# Side-chain substitutions at a nanobody interface with a Neisseriales WGR domain

An arginine projects from a β-strand of the target, placing a positive charge beside a patch of aromatic and aliphatic side chains. The target is a WGR domain-containing protein from Neisseriales, possibly a single domain of it, and the binder is a nanobody (VHH). All structures and binding effects described here are computed, and none is measured.

Target sequence: MIYMINQKEQRFYWLFLQQDLLGTWCVRKISGGLHNNHRREQWFSYEDKLSAAKALSELEYQHRQHGYTYADIEDADYFNLTPQTIEKVLA

Starting nanobody: QVQLVESGGGLVRTGGSLRLSCAASGSLFSNSLIKWYRQAPGLQREWIATIVTGRLVFYASSVEGRFTGSRENEETVYLYLNNLEPEDTAVYYCEVFQPEESRDYWGQGTQVTVSS

Here is the predicted structure of the unmutated complex.
Amino acid sequence: MIYMINQKEQRFYWLFLQQDLLGTWCVRKISGGLHNNHRREQWFSYEDKLSAAKALSELEYQHRQHGYTYADIEDADYFNLTPQTIEKVLA
Amino acid sequence: QVQLVESGGGLVRTGGSLRLSCAASGSLFSNSLIKWYRQAPGLQREWIATIVTGRLVFYASSVEGRFTGSRENEETVYLYLNNLEPEDTAVYYCEVFQPEESRDYWGQGTQVTVSS
Repeated sequence: MIYMINQKEQRFYWLFLQQDLLGTWCVRKISGGLHNNHRREQWFSYEDKLSAAKALSELEYQHRQHGYTYADIEDADYFNLTPQTIEKVLA
Repeated sequence: QVQLVESGGGLVRTGGSLRLSCAASGSLFSNSLIKWYRQAPGLQREWIATIVTGRLVFYASSVEGRFTGSRENEETVYLYLNNLEPEDTAVYYCEVFQPEESRDYWGQGTQVTVSS
């Protein structure tokens, strides 16, 4: 489960790696505004778990490039990354 | 059954302070997005604060600097209302969004009345 926010745009998202009711591996994205109760849920299906995991990693990276950061307060230091902080994130 | 209950409202004078509570059973606040809203008579519901995880809180400009939100634990969050003005008179609501269930929870609200 990945939970990130964009402070400037006041938006959030969650990403889940999970199977649907048919057993298909999916990336499930829930996104919305921090300043309202408008939310969107999307499911993206993949051939297998590895394909879904790779897609989830790509989505996380793209959001990080667009100003998203981890919502956990203990992870707020990602903006001031050091080699030690990077190793913790990737572990 | 999961319940979400606001409390701590009341009547205060201008410049006064209150602490609102939003309490839940069953660890509803785990991995959730928690928001505070208010609704004055005859007006639309207004977003006032979003408590992300930990200590990170976002505020509407109308309350920033005067209101402070915090998470006490897995069952309780607070909204501290300081330097209250008559315009802050409203019913205050908390909302919890649980992403795993894709489900919203709302309390019944707690009345705040600020006299001049």

Numbering is sequential along each chain and follows no antibody scheme. The arginine, target Arg39, initially forms salt bridges with Glu95 and Asp104 of the binder's CDR3. Binder CDR1 lies against target Phe12, Trp14 and Leu34, while CDR2 covers target Tyr3 and Ile5. Each candidate is made from, and compared with, the best design so far, called the parent sequence.

## CDR1 and the aromatic patch

The binder substitution Leu33Thr is predicted to bind far worse. In the parent sequence, this CDR1 leucine rests against target Phe12, Trp14 and Leu34, whereas the candidate has no reliable bound pose. Threonine is shorter and partly polar, so it probably covers this hydrophobic patch poorly.

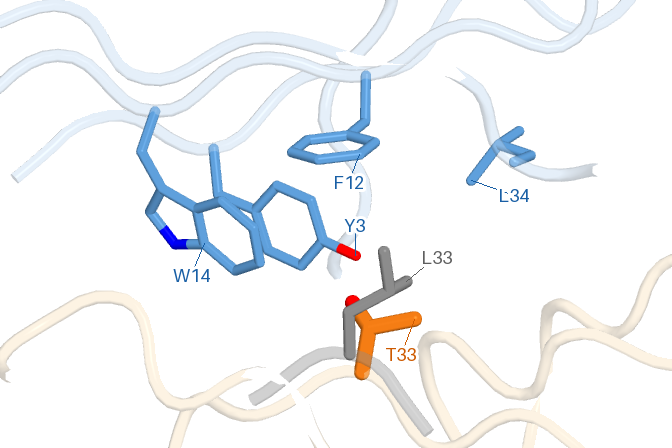
Binder Leu33Thr overlaid on the parent pose, with the old side chain in gray, the new one in orange, and target Tyr3, Phe12, Trp14 and Leu34 in blue. The close-ups each come from a single predicted structure, whose polar contacts are dashed; the discussion ignores those that don't recur across predictions.

Combining Leu33Val with Gly54Phe in CDR2 gives a large predicted loss. Again the binder cannot be placed with confidence. Gly54 has no steady target contact to lose, and valine's shorter reach would fit the threonine result, although the bulky new phenylalanine may also be responsible.

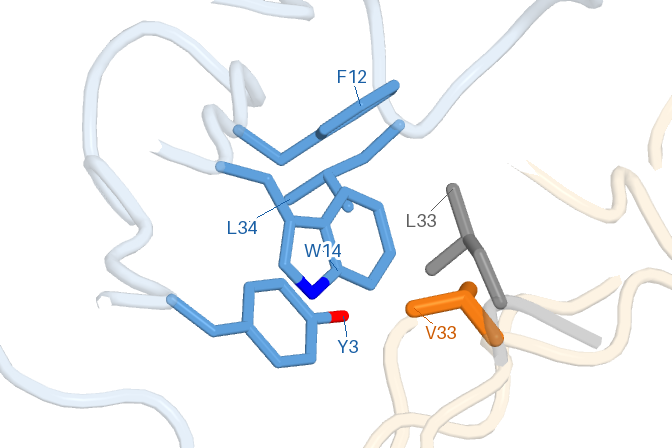
Binder Leu33Val overlaid on the parent pose, beside target Tyr3, Phe12, Trp14 and Leu34.

## Around target Arg39 and Glu41

Asp104Leu in CDR3 leaves predicted affinity about the same and is not retained. The salt bridge to target Arg39 gives way to a glancing contact. This ion pair appears to contribute little net benefit, perhaps because binder Glu95 offers the arginine another partner.

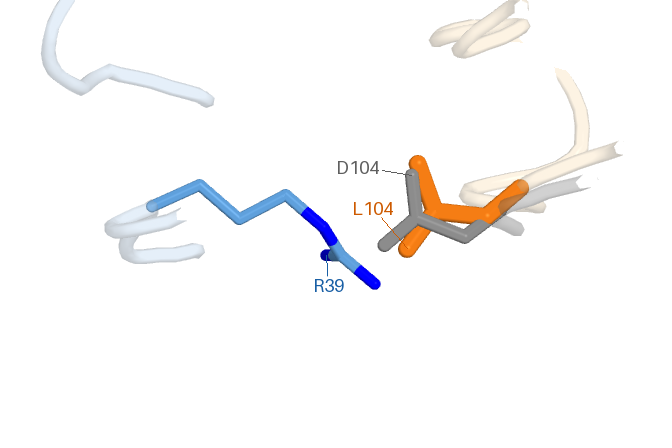
Binder Asp104Leu beside target Arg39.

With Ser102Asp, also in CDR3, predicted affinity falls. The serine hydrogen-bonds to target Glu41, while the candidate's pose is uncertain. Repulsion between the new carboxylate and that glutamate is a likely cause.

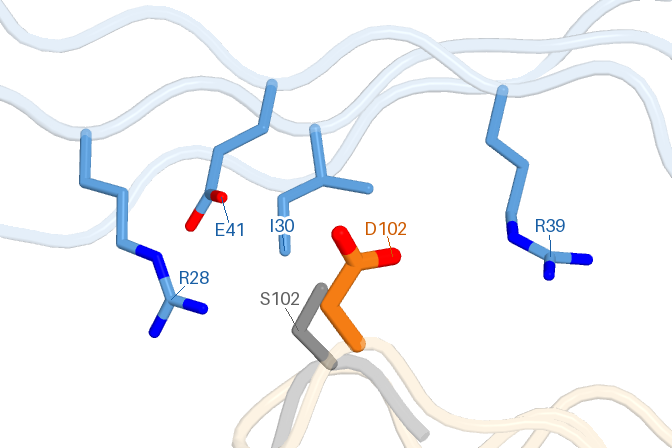
Binder Ser102Asp with target Arg28, Ile30, Arg39 and Glu41.

The candidate carrying Lys35Tyr in CDR1 and Leu56Arg in CDR2 is predicted to bind far better and becomes the parent sequence. Binder Lys35 hydrogen-bonds to the backbone of target Gly33 and Asn36, but holds a positive charge close to Arg39. Tyrosine keeps the Gly33 bond and the contact with target Leu34, and it both lies against Arg39 and hydrogen-bonds to it. Binder Arg56 preserves the leucine's contact with target Ile5 and adds a hydrogen bond to Gln7. Relief of charge repulsion is a plausible source of the gain, but neither substitution is tested alone, and other CDR1 and CDR3 contacts also shift.

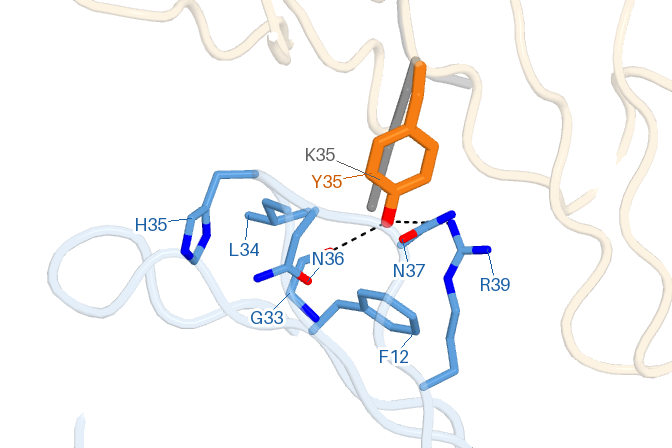
Binder Lys35Tyr with target Phe12, Arg39 and the loop from Gly33 to Asn37.

## The CDR loops across the target strands

Together, Ser32Met, Val52Ile, Pro99Glu and Glu100Met bring a large predicted loss. In the parent sequence, binder Ser32 only grazes target Trp14, Val52 engages Tyr3 and Ile5, Pro99 rests on Trp14 and Ile30, and Glu100 meets Phe16 and Arg28. No dependable pose emerges for the candidate. A charge at the proline's hydrophobic site may be costly, though the effects cannot be separated.

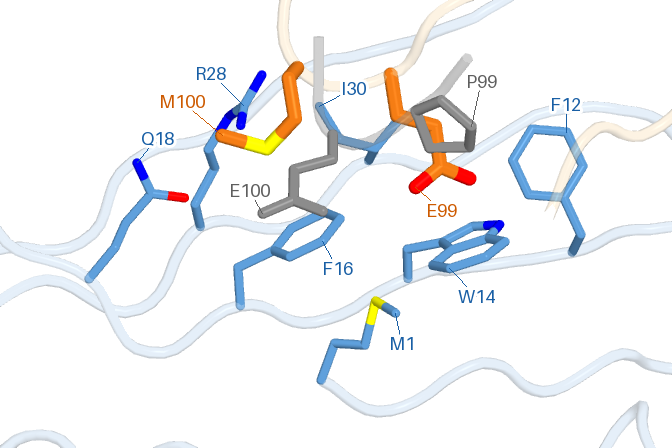
Binder Pro99Glu and Glu100Met overlaid on the parent pose, near target Trp14, Phe16, Arg28 and Ile30.

Predicted affinity falls sharply with Ser32Thr in CDR1 and Phe97Trp in CDR3. Binder position 32 remains marginal. Phe97 contacts target Phe12, Ile30 and Arg39, whereas tryptophan loses Phe12, and binder Tyr35 loses its hydrogen bond to Arg39. The larger ring may fit poorly here, and a new salt bridge from binder Arg55 to target Glu74 evidently does not compensate.

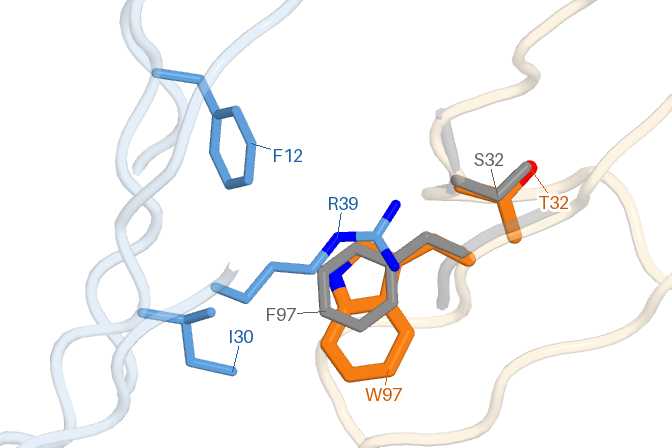
Binder Phe97Trp and Ser32Thr, with target Phe12, Ile30 and Arg39.

Arg56Leu with Asp104Gln is predicted to bind worse. The restored leucine only brushes target Ile5, Gln7 and Ala71 and cannot reproduce the arginine's hydrogen bond to Gln7. Glutamine replaces the salt bridge to target Arg39 with a hydrogen bond, and binder Tyr35 loses its own bond to that arginine. The earlier tolerance of Asp104Leu points toward position 56, but that result comes from a different parent sequence.

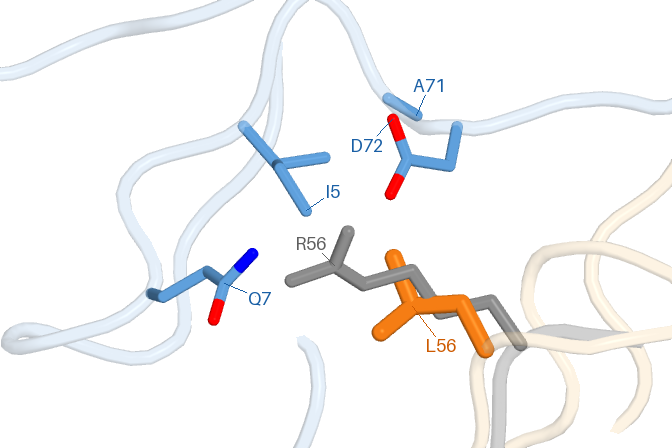
Binder Arg56Leu with target Ile5, Gln7, Ala71 and Asp72.

Thr50Ala in CDR2 and Pro99Asn in CDR3 produce a large predicted loss. Alanine still touches target Leu34 but lacks the threonine's hydrogen bond to its backbone. Asparagine keeps the contact with target Trp14, exchanges Ile30 for Phe16, and bonds through its backbone to Arg28. The missing hydroxyl, a more flexible CDR3, or both could account for the result.

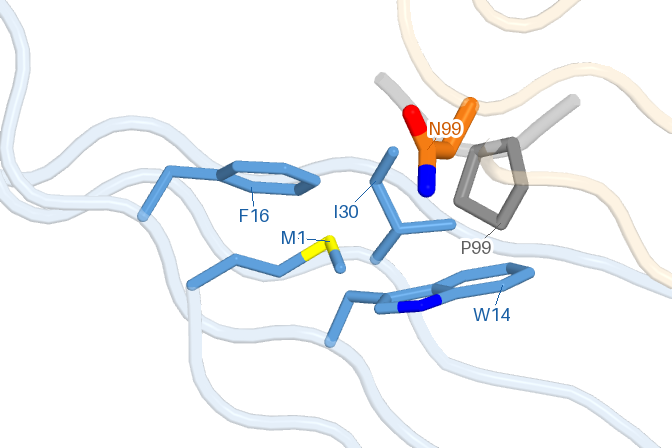
Binder Pro99Asn with target Met1, Trp14, Phe16 and Ile30.

## The edges near target Gln7 and Phe16

With Phe58Ile in CDR2, predicted affinity rises, and the substitution is carried forward. Phenylalanine contacts target Ile5, Gln7 and Leu34, while isoleucine retains only Gln7. Elsewhere, binder Trp106 comes against target Asn37. The smaller side chain may let the nanobody settle differently, but the local contacts do not explain the gain.

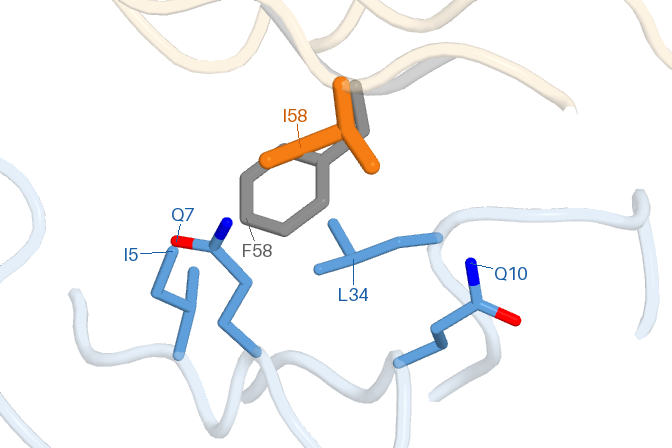
Binder Phe58Ile with target Ile5, Gln7, Gln10 and Leu34.

Glu100Trp in CDR3 is predicted to bind about as well as the parent sequence, which stays in place. Both residues lie against target Phe16 and bond to Arg28 through their backbone, an interaction that needs no particular side chain. Tryptophan also reaches target Gln18, without evident benefit.

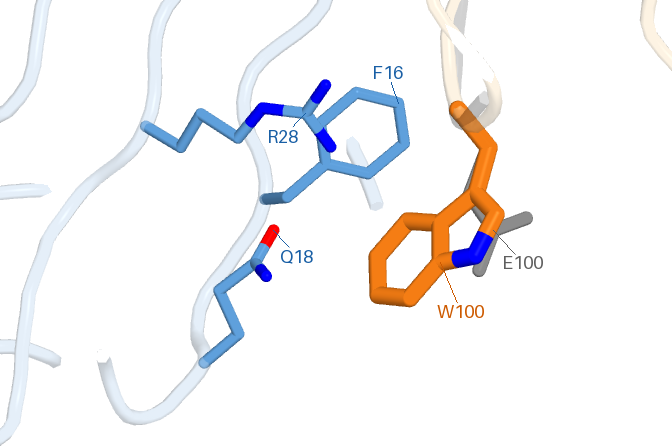
Binder Glu100Trp with target Phe16, Gln18 and Arg28.

The combination of Thr53Ser, Ile58Asn, Glu95Ser and Glu100Trp gives a predicted gain, and all four enter the parent sequence. Binder Ser53 keeps the contact with target Ala71, Asn58 turns a packing contact with Gln7 into a hydrogen bond, and Trp100 again reaches Gln18. Ser95 gives up the salt bridge to target Arg39. Since Glu100Trp alone is neutral, the gain probably depends on the other substitutions. An amide suits target Gln7 chemically, but its contribution is not isolated.

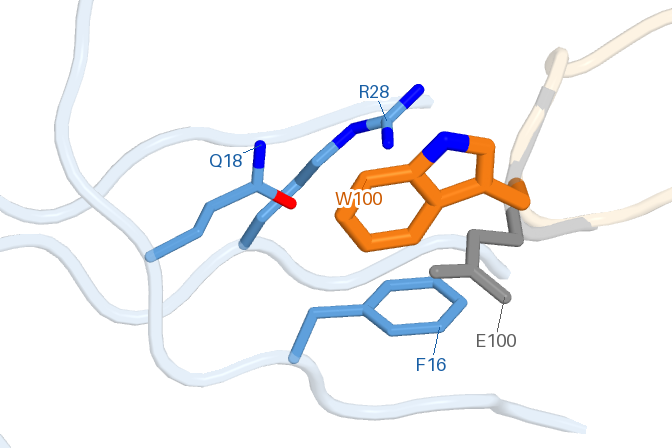
Binder Glu100Trp in the combined candidate, with target Phe16, Gln18 and Arg28.

## Target Ile30, Arg39 and the intervening loop

Arg55Lys with Phe97Ser is predicted to bind far worse. Binder Arg55 in CDR2 only skims target Asp72 and Asp75, and lysine conserves its charge. Serine, however, removes the ring that covers target Phe12, Ile30 and Arg39, which is the likelier reason that the candidate lacks a well-defined pose.

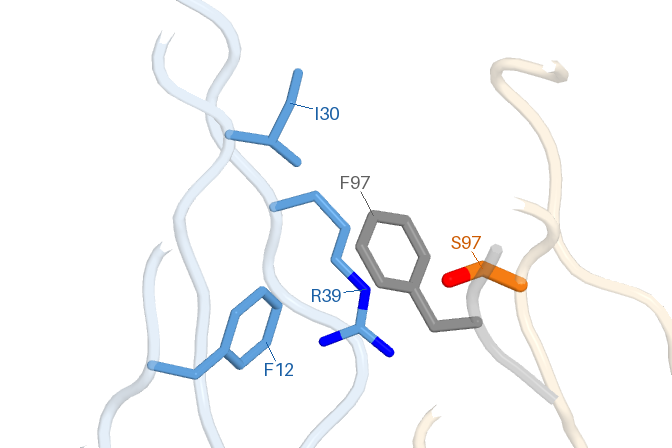
Binder Phe97Ser overlaid on the parent pose, with target Phe12, Ile30 and Arg39.

Ser32Thr, Thr50Val, Gly54His and Ser102Asn together lower predicted affinity. Binder positions 32 and 54 remain peripheral, and Asn102 keeps the hydrogen bond to target Glu41 while adding contact with Ile30. Valine resembles threonine in shape but cannot make its bond to the target Leu34 backbone. Binder Tyr35 now bonds to that backbone and disengages from target Arg39. Either lost interaction could contribute.

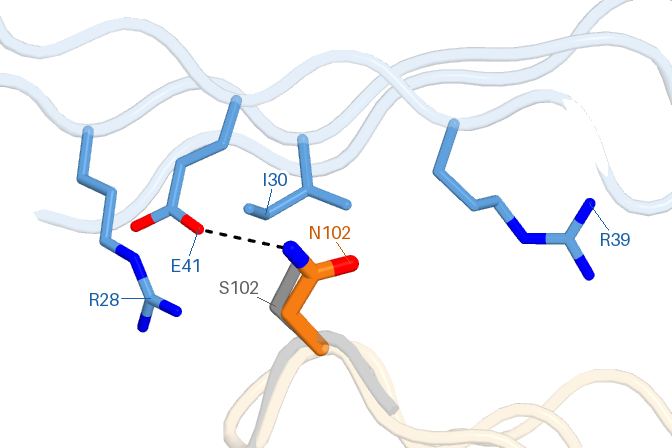
Binder Ser102Asn with target Arg28, Ile30, Arg39 and Glu41.

The reversions Tyr35Lys and Trp100Glu cause a large predicted loss. Lysine bonds to the backbone of target Gly33 and Asn36 but lacks the tyrosine's contacts with Leu34 and Arg39, and glutamate no longer reaches Gln18. Because the exchange at binder position 100 is neutral in an earlier parent sequence, position 35 is the more probable cause.

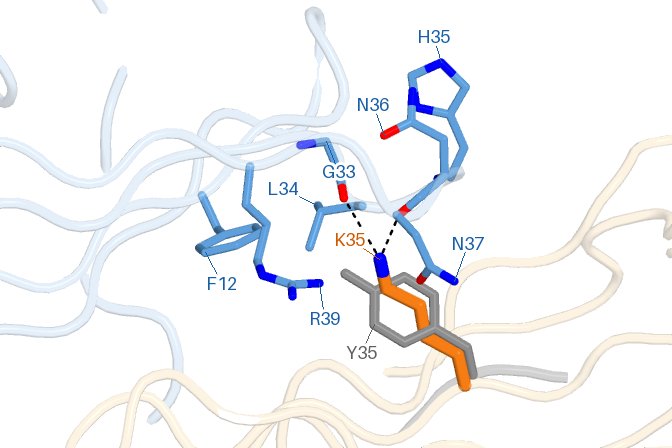
Binder Tyr35Lys with target Phe12, Arg39 and the loop from Gly33 to Asn37.

Tyr35Phe leaves predicted affinity essentially unchanged, and tyrosine is retained. Phenylalanine loses the hydrogen bonds to target Gly33 and Arg39 yet still lies against Leu34 and Arg39. This suggests that the uncharged ring matters more than its hydroxyl, and that the loss of that Arg39 bond is unlikely by itself to explain earlier outcomes.

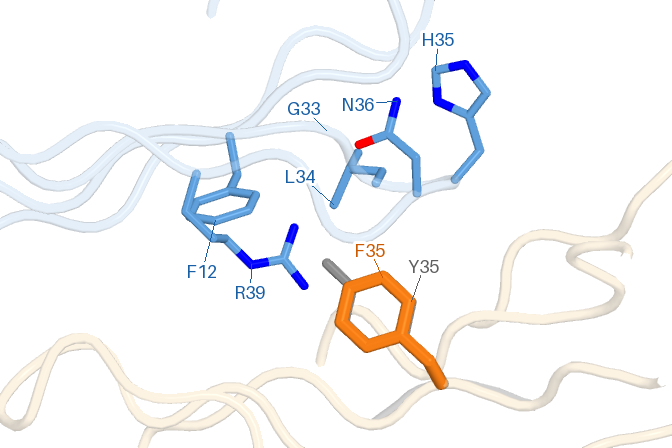
Binder Tyr35Phe with target Phe12, Arg39 and the loop from Gly33 to Asn36.

With Asn31Gly, Arg55His, Phe97Leu and Pro99Phe, predicted affinity falls steeply. In the parent sequence, binder Asn31 touches target Met1, Arg55 is peripheral, Phe97 covers Phe12, Ile30 and Arg39, and Pro99 sits against Trp14 and Phe16. The candidate cannot be positioned reliably. Disrupted CDR3 packing is plausible, although no single substitution can be blamed.

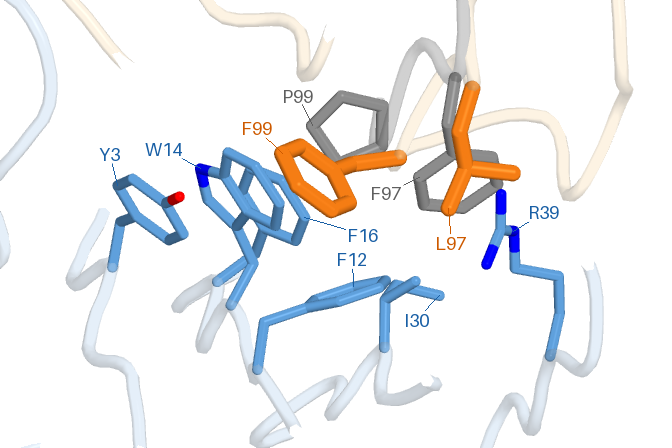
Binder Pro99Phe and Phe97Leu overlaid on the parent pose, near target Phe12, Trp14, Phe16, Ile30 and Arg39.

## The whole interface

The best design carries Lys35Tyr, Thr53Ser, Leu56Arg, Phe58Asn, Glu95Ser and Glu100Trp. It is predicted to bind far better than the starting nanobody, and its interface is modelled with confidence.

Final nanobody: QVQLVESGGGLVRTGGSLRLSCAASGSLFSNSLIYWYRQAPGLQREWIATIVSGRRVNYASSVEGRFTGSRENEETVYLYLNNLEPEDTAVYYCSVFQPWESRDYWGQGTQVTVSS

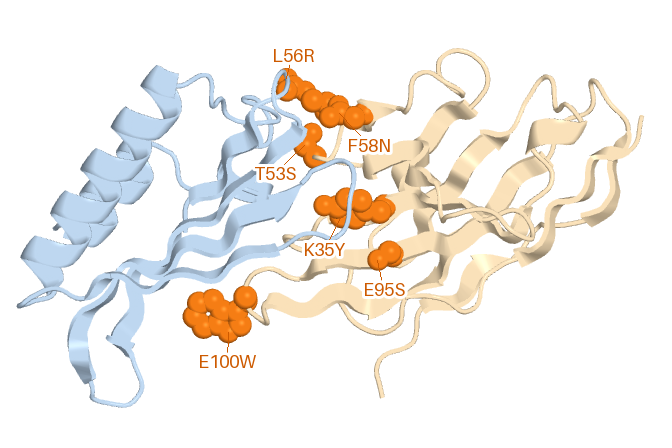
The final complex, with the target in pale blue, the binder in pale orange and side chains that differ from the start as orange spheres.

The predictions favor a binder that covers the target's hydrophobic strands closely, with Leu33 against target Phe12, Trp14 and Leu34, Phe97 against Phe12, Ile30 and Arg39, and Pro99 against Trp14 and Phe16. Every candidate altering one of these binder residues shows a large predicted loss, although only position 33 is tested alone. Beside target Arg39, the preference is for an uncharged aromatic ring at binder position 35, either tyrosine or phenylalanine. The salt bridges from binder positions 95 and 104 each appear dispensable, though their joint removal is untested.

Around this core, the favored designs keep the hydroxyl of binder Thr50 for the target Leu34 backbone, an arginine at position 56, and a side chain smaller than phenylalanine at 58, near target Gln7. Binder position 100 accepts glutamate or tryptophan. The predictions argue against shortening binder Leu33, resizing Phe97 or replacing Pro99, and against placing like charges together, as with lysine at 35 near target Arg39 or aspartate at 102 near target Glu41.